Engineer: The target is a two-component system response regulator from an unclassified Candidatus Omnitrophota bacterium, possibly just one domain of it.

Target sequence: MNSLEGKMDKKRVLVVDDDADLAKMLKVRIEAEGYEFMSIMDGKEMLDVLNIKKPDVILLDIMLPNTDGYSVLREMRKHEKYANIPVIILSAKEKKKMGDLFALEKVAFFIEKPFDTKELLEKIKISMGEQK

Starting 77-residue minibinder: QEEEEEEEEEEERRILRELEEAFREFEENYRRKLKEIEGEPDPFRREFEEQYKRRSEQLRKIFEDIEEEFRERRRQQ

The predicted pose of the binder on its target:
């Protein structure tokens, strides 16, 4: 059973997006890169999920059906345990307004939908510090 | 060795079939929702159609990237 003892913990990606089809395809692609994948569709679940499994990067859609993505990010930043988790924003709209707000909340990247998958994966790797 | 490679290729084909089916379901759901909003004002319908096009393009891009990734892995065997 040496595989369990020699196993390096996979870096973990959390996707917060209400698009179930997108999450399904991202799961396949992100796991193919060797990451553990988690997703939630409701931003209100964010703190609960973070308490169970802390991700190494969060992909956050600001267009969530029941909550404002900005509010979710701001709330997360108030908690010292989660305040420094890198966040990549995915957005279909309002890119120009978001730039100023995200600078204040220390967003790692902003990516407009539809995005280039290779670009997303590169930014995930950068956010996780996998350039050593 | 050959058995592990066959299992990986079979799993990749299964994954691609599953994703293709998911995309087909996405399109069926879109058509159903279009019928539900037939009576809504044009700006509402146009916004819905625009969102569909954006989502569809996104899913296609990711699917094609997955196909390429699987294909590239086989080339390196």
């Amino acid at each position: 059973m040496n595989s369990l003892e020699g196993k390096m913990d996979k870096k973990r990606v959390l996707v917060v997006d209400d698009d179930a089809d997108l999450a399904k395809m991202l799961k396949v692609r992100i796991e193919a890169e060797g990451y553990e994948f988690m997703s939630i569709m409701d931003g209100k679940e964010m703190l609960d999920v973070l308490n169970i499994k802390k991700p190494d990067v969060i992909l956050l859609d600001i267009m969530l059906p029941n909550t404002d993505g900005y509010s979710v990010l701001r709330e997360m930043r108030k908690h010292e345990k989660y305040a420094n988790i890198p966040v990549i924003i995915l957005s279909a709209k309002e890119k120009k307004k978001m730039g100023d707000l995200f600078a204040l909340e220390k967003v790692a990247f902003f990516i407009e939908k539809p995005f280039d998958t290779k670009e997303l994966l590169e930014k995930i790797k950068i956010s996780m510090g996998e350039q050593k | 060795q050959e058995e592990e490679e066959e299992e990986e290729e079979e799993e990749e084909r299964r994954i691609l079939r599953e994703l293709e089916e998911a995309f087909r379901e996405f399109e069926e759901n879109y058509r159903r929702k279009l019928k539900e909003i037939e009576g809504e004002p044009d700006p509402f319908r146009r916004e819905f159609e625009e969102q569909y096009k954006r989502r569809s393009e996104q899913l296609r891009k990711i699917f094609e990237d997955i196909e390429e990734e699987f294909r590239e892995r086989r080339r390196q065997q």

What is the site like?

Analyst: One target helix presents hydrophobic Leu22, Met25, Leu26 and Val28 among charged Asp21, Lys24 and Arg29. Nearby loops carry Asp18, Asp19 and the stretch from Lys113 to Asp116. Binder helix 2 makes most of the contacts, assisted by helix 1. Every structure and outcome here is computed, not measured.

Engineer: How do E57L, I62E and R73K, on helix 2, change binding relative to the starting design, our reference?

Analyst: They erode predicted binding severely, leaving no reliable pose. In the reference, binder Ile62 sits against target Met25, Leu26 and Phe115, where burying a carboxylate is probably costly. Binder Glu57 touches target Pro114 and binder Arg73 hydrogen-bonds to the target's Ala32 backbone, so those mutations may matter too.

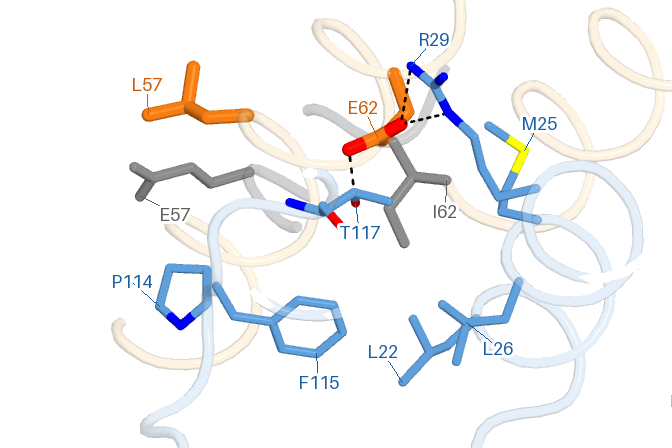
I62E and E57L near target Met25, Leu26, Pro114 and Phe115, with old side chains gray, new ones orange and target residues blue. Here and below, any dashes link polar atoms that lie close in one sampled model; a bond that most other predictions lack is treated as absent in the text.

Engineer: Is the mutant with R54K, R55E, E69R and F70M a poorer binder than the reference?

Analyst: Yes, far poorer by prediction, with no settled placement. Binder Arg55 pairs with target Asp19 and Asp21, and binder Glu69 with target Arg29, so reversing their charges plausibly turns attraction into repulsion. The other mutations conserve charge or hydrophobicity.

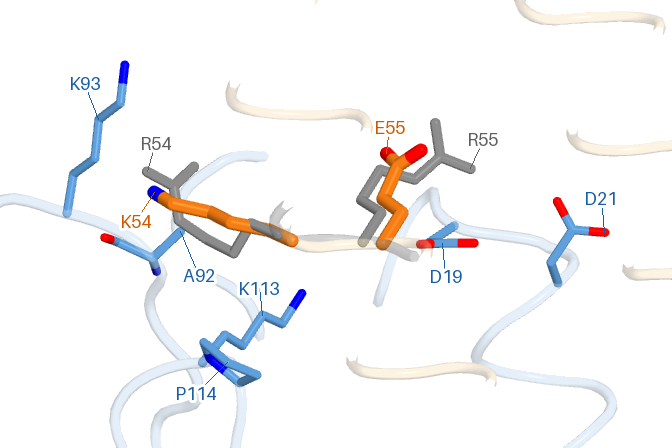
R55E and R54K, laid onto the earlier pose, near target Asp19, Asp21, Lys113 and Pro114.

Engineer: Rate I15L, I66L and F70L as positive, negative or null for affinity.

Analyst: Negative, the predictions say. On helix 1, binder Leu15 keeps its contact with target Val28. On helix 2, Leu66 retains target Arg29 but loses Val28, and Leu70 makes no lasting contact. Binder Arg54 also leaves target Ala92 and Lys113. Side-chain shape may matter, though the contacts offer no clear cause.

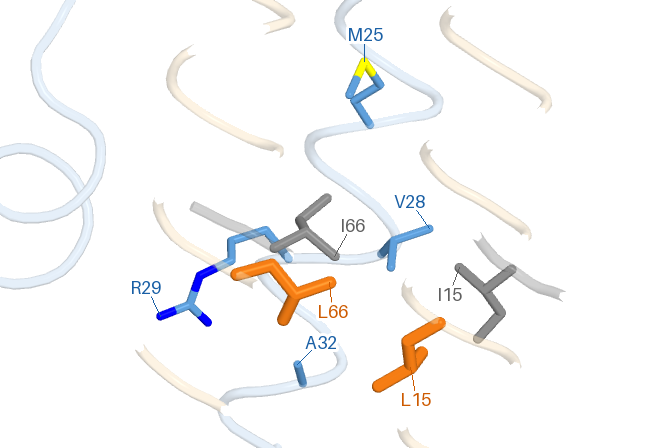
I66L and I15L near target Val28, Arg29 and Ala32.

Engineer: Do E47L, F63H and E68K make a weaker or stronger partner?

Analyst: Much weaker, it appears from the modelling, which finds no dependable pose. Histidine brings polarity to where binder Phe63 meets target Met25, and binder Lys68 puts a like charge where glutamate pairs with target Lys118. Either could hurt. Binder Glu47 lies outside the interface.

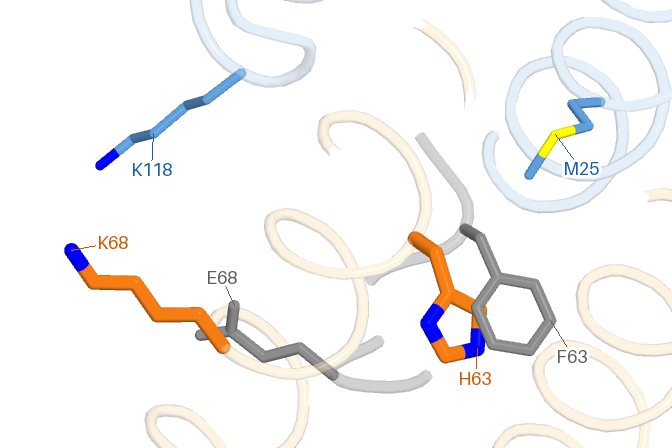
F63H and E68K near target Met25 and Lys118.

Engineer: Does binding rise after E18D, L19D and K61I?

Analyst: No, it is predicted to fall. On helix 1, binder Leu19 covers target Lys24, Met25 and Val28, while aspartate reaches only Met25, probably too short and polar for that surface. Binder Ile61 just grazes the loop around target Pro114, and binder position 18 stays out of contact.

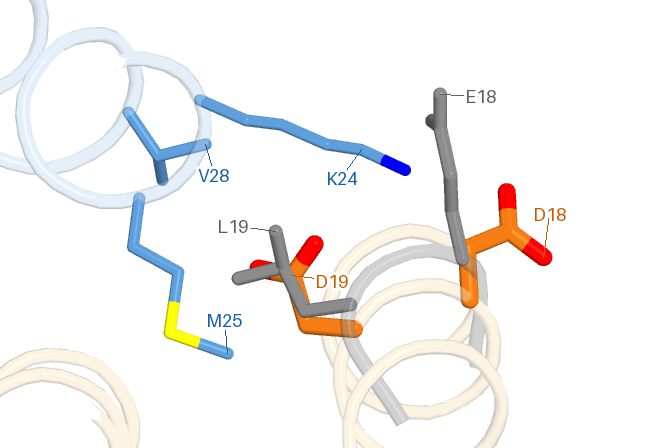
L19D and E18D near target Lys24, Met25 and Val28.

Engineer: What do K61N, D65H, E68Y and E69W do to binding?

Analyst: They sharply erode it in the prediction, and the pose becomes uncertain. Binder Asp65, Glu68 and Glu69 form an acidic patch facing target Arg29 and Lys118. Replacing it with rings removes the salt bridges and may crowd the surface.

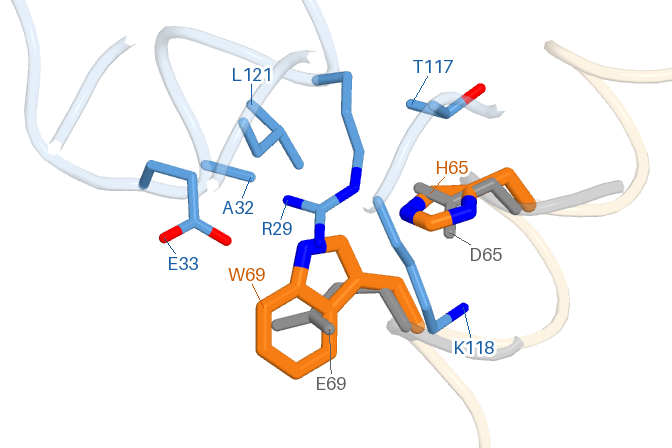
D65H and E69W, laid onto the earlier pose, near target Arg29, Thr117 and Lys118.

Engineer: Is the R55M, E57D and I62F mutant a poorer binder?

Analyst: Yes, a far poorer one is expected, without a credible pose. Methionine cannot replace binder Arg55's pairing with the target aspartates. Binder Phe62 stays hydrophobic, but its ring may not fit between target Met25 and Phe115. Binder Asp57 shortens the side chain beside target Pro114.

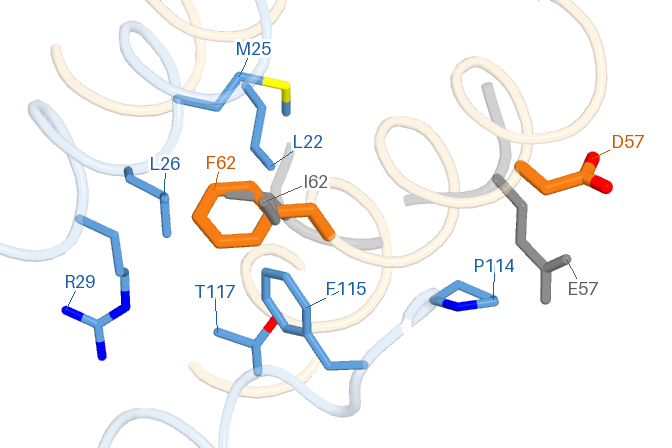
I62F and E57D near target Met25, Leu26, Pro114 and Phe115.

Engineer: How would you rate Q51I, F63V, D65Y and E68N?

Analyst: Strongly negative, most likely, and no firm pose is predicted. The binder again gives up acids facing target Arg29 and Lys118, while its Val63 offers target Met25 less surface than phenylalanine. Binder Gln51 has no regular target contact to lose.

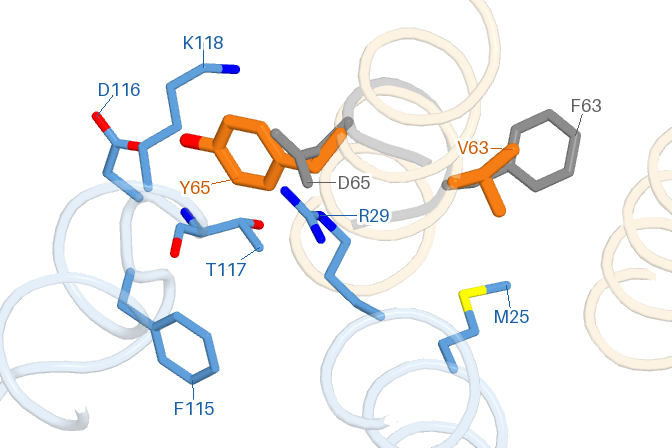
D65Y and F63V, laid onto the earlier pose, near target Met25, Arg29, Thr117 and Lys118.

Engineer: Is the partner weaker or stronger with Q51A, L59R and F63W?

Analyst: Much weaker, as modelled. Binder Leu59 nestles against target Asp21, Leu22 and Met25. Arginine there loses Leu22 and bridges to Asp21, which binder Arg55 releases, so it seems to sacrifice packing merely to relocate a salt bridge. Binder Trp63 also loses target Met25.

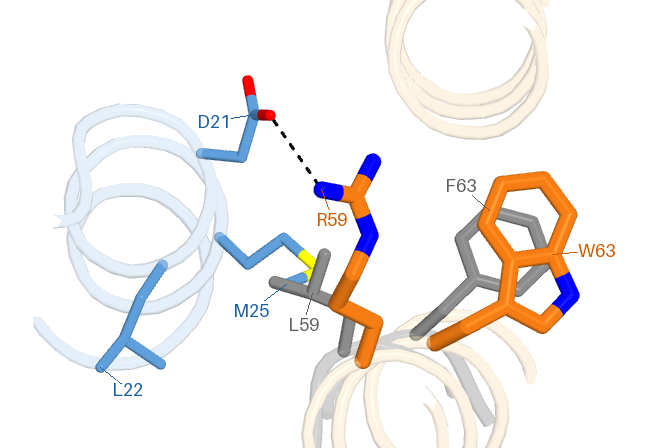
L59R and F63W near target Asp21, Leu22 and Met25.

Engineer: Does binding rise after Q58M, I66T and E68T?

Analyst: Yes, predicted binding rises, and this mutant becomes the reference. Binder Met58 gives up a hydrogen bond to the target's Phe115 backbone but lies along Lys113, Pro114 and Phe115. Binder Thr66 hydrogen-bonds to target Arg29, a suitable partner for a hydroxyl. Binder Thr68 drops the bridge to target Lys118, which therefore seems dispensable. Helix 1 also gains contacts with target Val28, Arg29 and Ala32. No single mutation can take the credit.

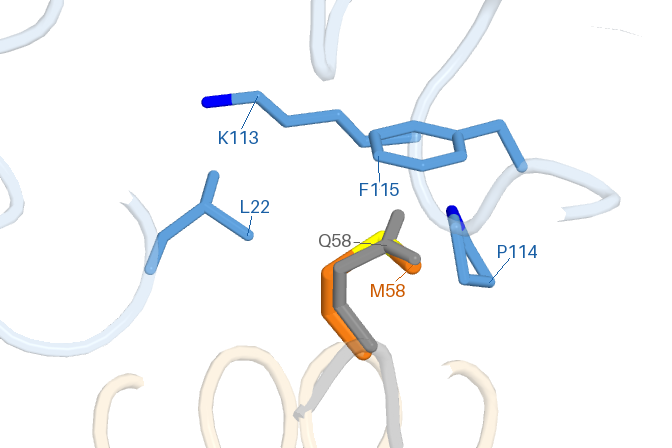
Q58M near target Lys113, Pro114 and Phe115.

Engineer: How do M58F, L59I and E69Q change binding?

Analyst: They erode it, by prediction. Binder Phe58 reaches target Leu22, but binder Ile59 loses that residue, and binder Ile62 loses target Phe115. Binder Gln69 turns the salt bridge with target Arg29 into a neutral hydrogen bond. Those losses seem to outweigh the ring's extra reach.

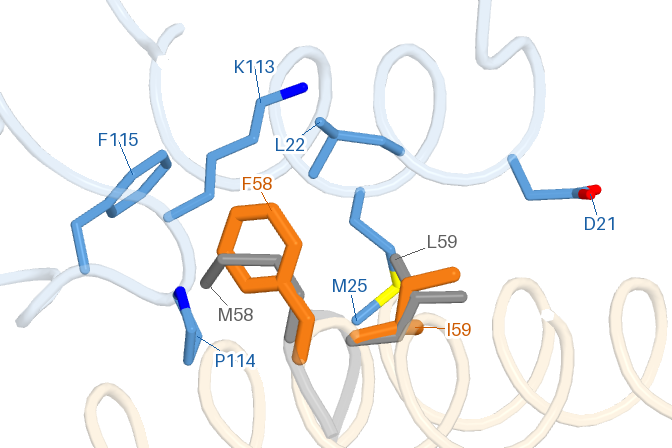
M58F and L59I near target Leu22, Met25, Pro114 and Phe115.

Engineer: Do I15L, A22P, R55N and K61L give a poorer binder?

Analyst: Yes, far poorer in the model, with the placement unresolved. Proline may disrupt helix 1 where binder Ala22 touches target Lys24. Binder Asn55 lacks the charge to pair with target Asp19 and Asp21, and Leu61 replaces a lysine now resting on target Phe115.

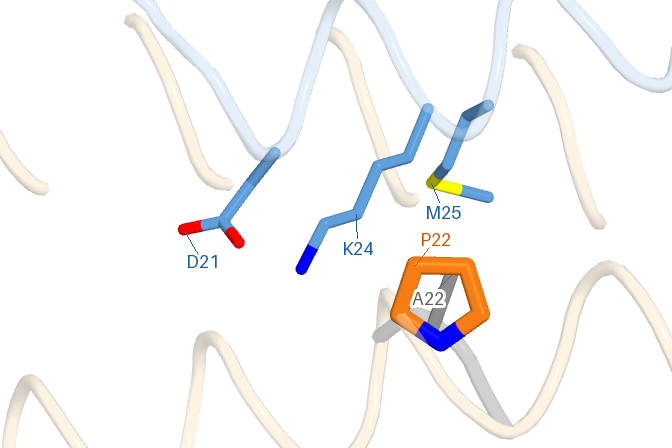
A22P near target Asp21, Lys24 and Met25.

Engineer: Rate E18T, E25R, F26I and L59V for affinity.

Analyst: Negative, most likely, going by the prediction. Binder Val59 misses target Leu22, as isoleucine does, suggesting that leucine's reach matters. On helix 1, Arg25 forfeits glutamate's bridge to target Lys24, while Thr18 and Ile26 keep their contacts with target Val28 and Asp21, respectively.

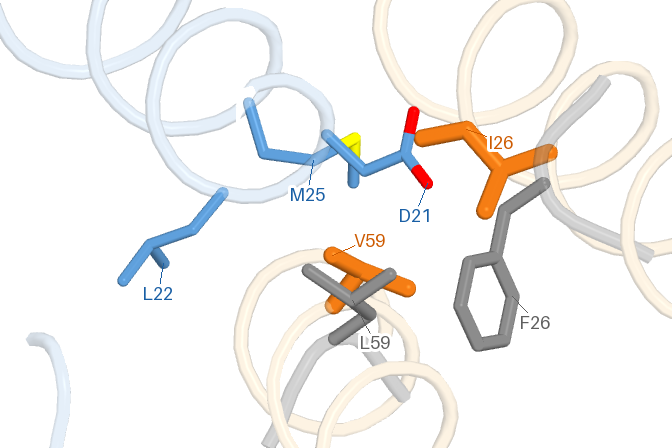
L59V and F26I near target Asp21, Leu22 and Met25.

Engineer: Weaker or stronger with E25V, F63M, D65R and E69L?

Analyst: Much weaker, it appears, with no trustworthy computed pose. In this reference, binder Asp65 hydrogen-bonds to target Thr117, including its backbone, a role arginine probably cannot fill. Binder Val25 and Leu69 also remove the acids paired with target Lys24 and Arg29.

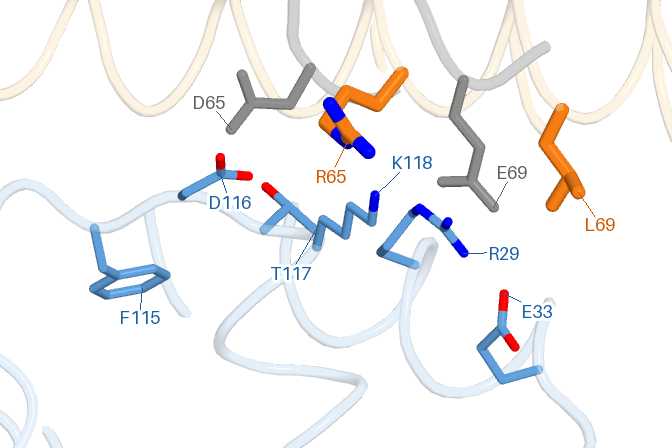
D65R and E69L near target Arg29, Glu33 and Thr117.

Engineer: Does binding rise after R55Y, L59D, K61N and D65E?

Analyst: No, it falls steeply in the prediction. Binder Glu65 preserves the hydrogen bonds to target Thr117, so the cause may lie elsewhere. Binder Tyr55 touches target Asp19 without a salt bridge, Asp59 keeps only target Met25, and Asn61 merely brushes target Phe115.

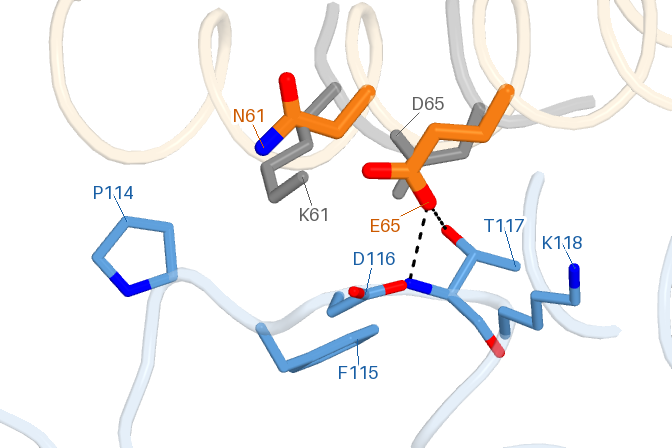
D65E and K61N near target Phe115, Asp116 and Thr117.

Engineer: What happens to binding with I15M, D65Y and E69R?

Analyst: Predicted binding erodes greatly. Binder Met15 adds target Val28, and Tyr65 spreads over target Arg29, Thr117, Lys118 and Leu121. However, the hydrogen bonds to Thr117 vanish, binder Arg69 has no partner, and binder Lys61 and Ile62 leave target Phe115. Broader packing apparently cannot compensate.

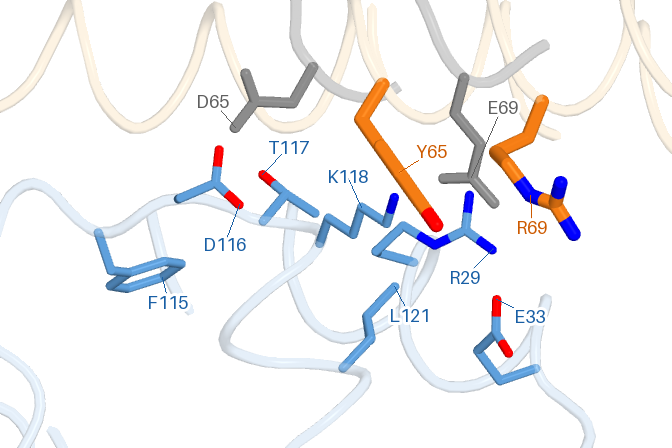
D65Y and E69R near target Arg29, Thr117, Lys118 and Leu121.

Engineer: Is the E11N, A22I, M58Q and F63L mutant a poorer binder?

Analyst: No, it is predicted to be better, and becomes the reference. On helix 1, Ile22 extends from target Lys24 onto Met25, which neighboring binder Phe23 now also touches, plausibly improving hydrophobic coverage. Binder Gln58 restores the hydrogen bond to the target's Phe115 backbone, and binder Arg55 trades target Asp21 for Asp18. Binder Asn11 and Leu63 make no lasting target contact. Again, the credit cannot be divided.

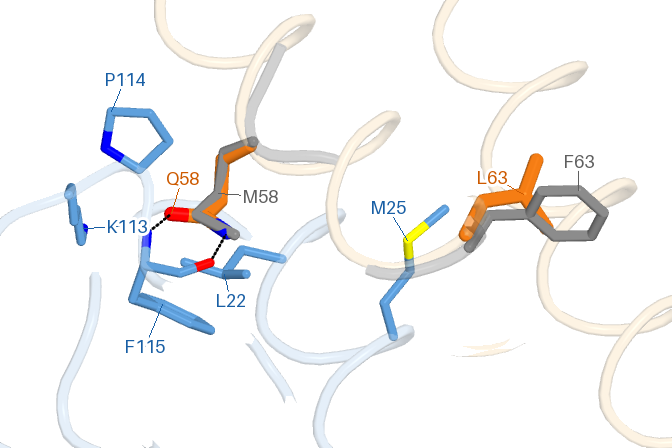
M58Q and F63L near target Met25, Pro114 and Phe115.

Engineer: How do I15Y, K61W, I62S and E69Y rate?

Analyst: Strongly negative by prediction, with no convincing pose. Serine removes much of the hydrophobic surface that binder Ile62 presents to target Met25 and Phe115. Binder Tyr69 cannot form the salt bridge to target Arg29, and rings at binder positions 15 and 61 may crowd the target.

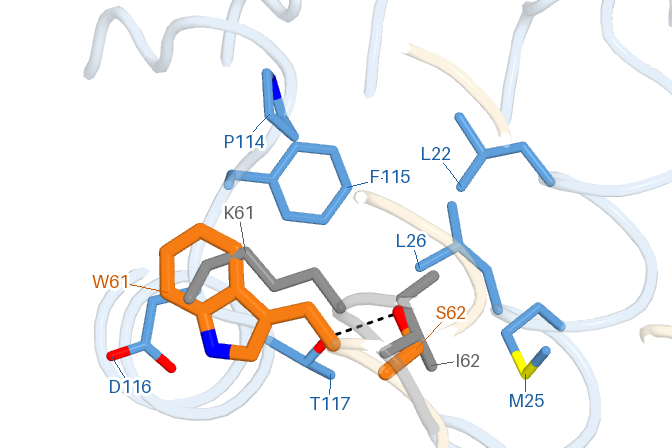
K61W and I62S near target Met25, Phe115 and Asp116.

Engineer: Which design is best overall?

Analyst: The one carrying E11N, A22I, F63L, I66T and E68T, with Gln58 restored. It is predicted to bind better than the start, through a confidently modelled interface.

Final sequence: QEEEEEEEEENERRILRELEEIFREFEENYRRKLKEIEGEPDPFRREFEEQYKRRSEQLRKILEDTETEFRERRRQQ

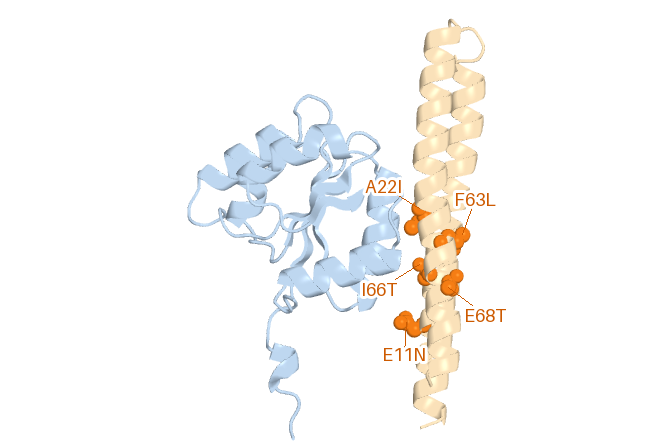
The whole final complex, with the target pale blue, the binder pale orange and side chains that differ from the start as orange spheres.

Engineer: What does this target want from a binder?

Analyst: The predictions favor aliphatic side chains over its hydrophobic patch: binder Leu59 and Ile62 against target Leu22, Met25 and Phe115, with binder Ile15, Leu19 and Ile22 along target Met25, Val28 and Ala32.

Around that patch, they favor matched polar groups: binder Arg55 toward target Asp18 and Asp19, Asp65 toward target Thr117, and Thr66 and Glu69 toward target Arg29. Binder Lys61 lies along the target's Phe115 loop, where glutamine or methionine at binder position 58 appears workable. The binder seems not to need an acid at 68 or a ring at 63.

Since every mutant combines mutations, individual preferences remain inferences. Still, the predictions disfavor charges at binder positions 19, 59 and 62, shorter-reaching residues at 59, rings at 62 and 65, proline within helix 1, and removing or reversing the charges at 55 and 69.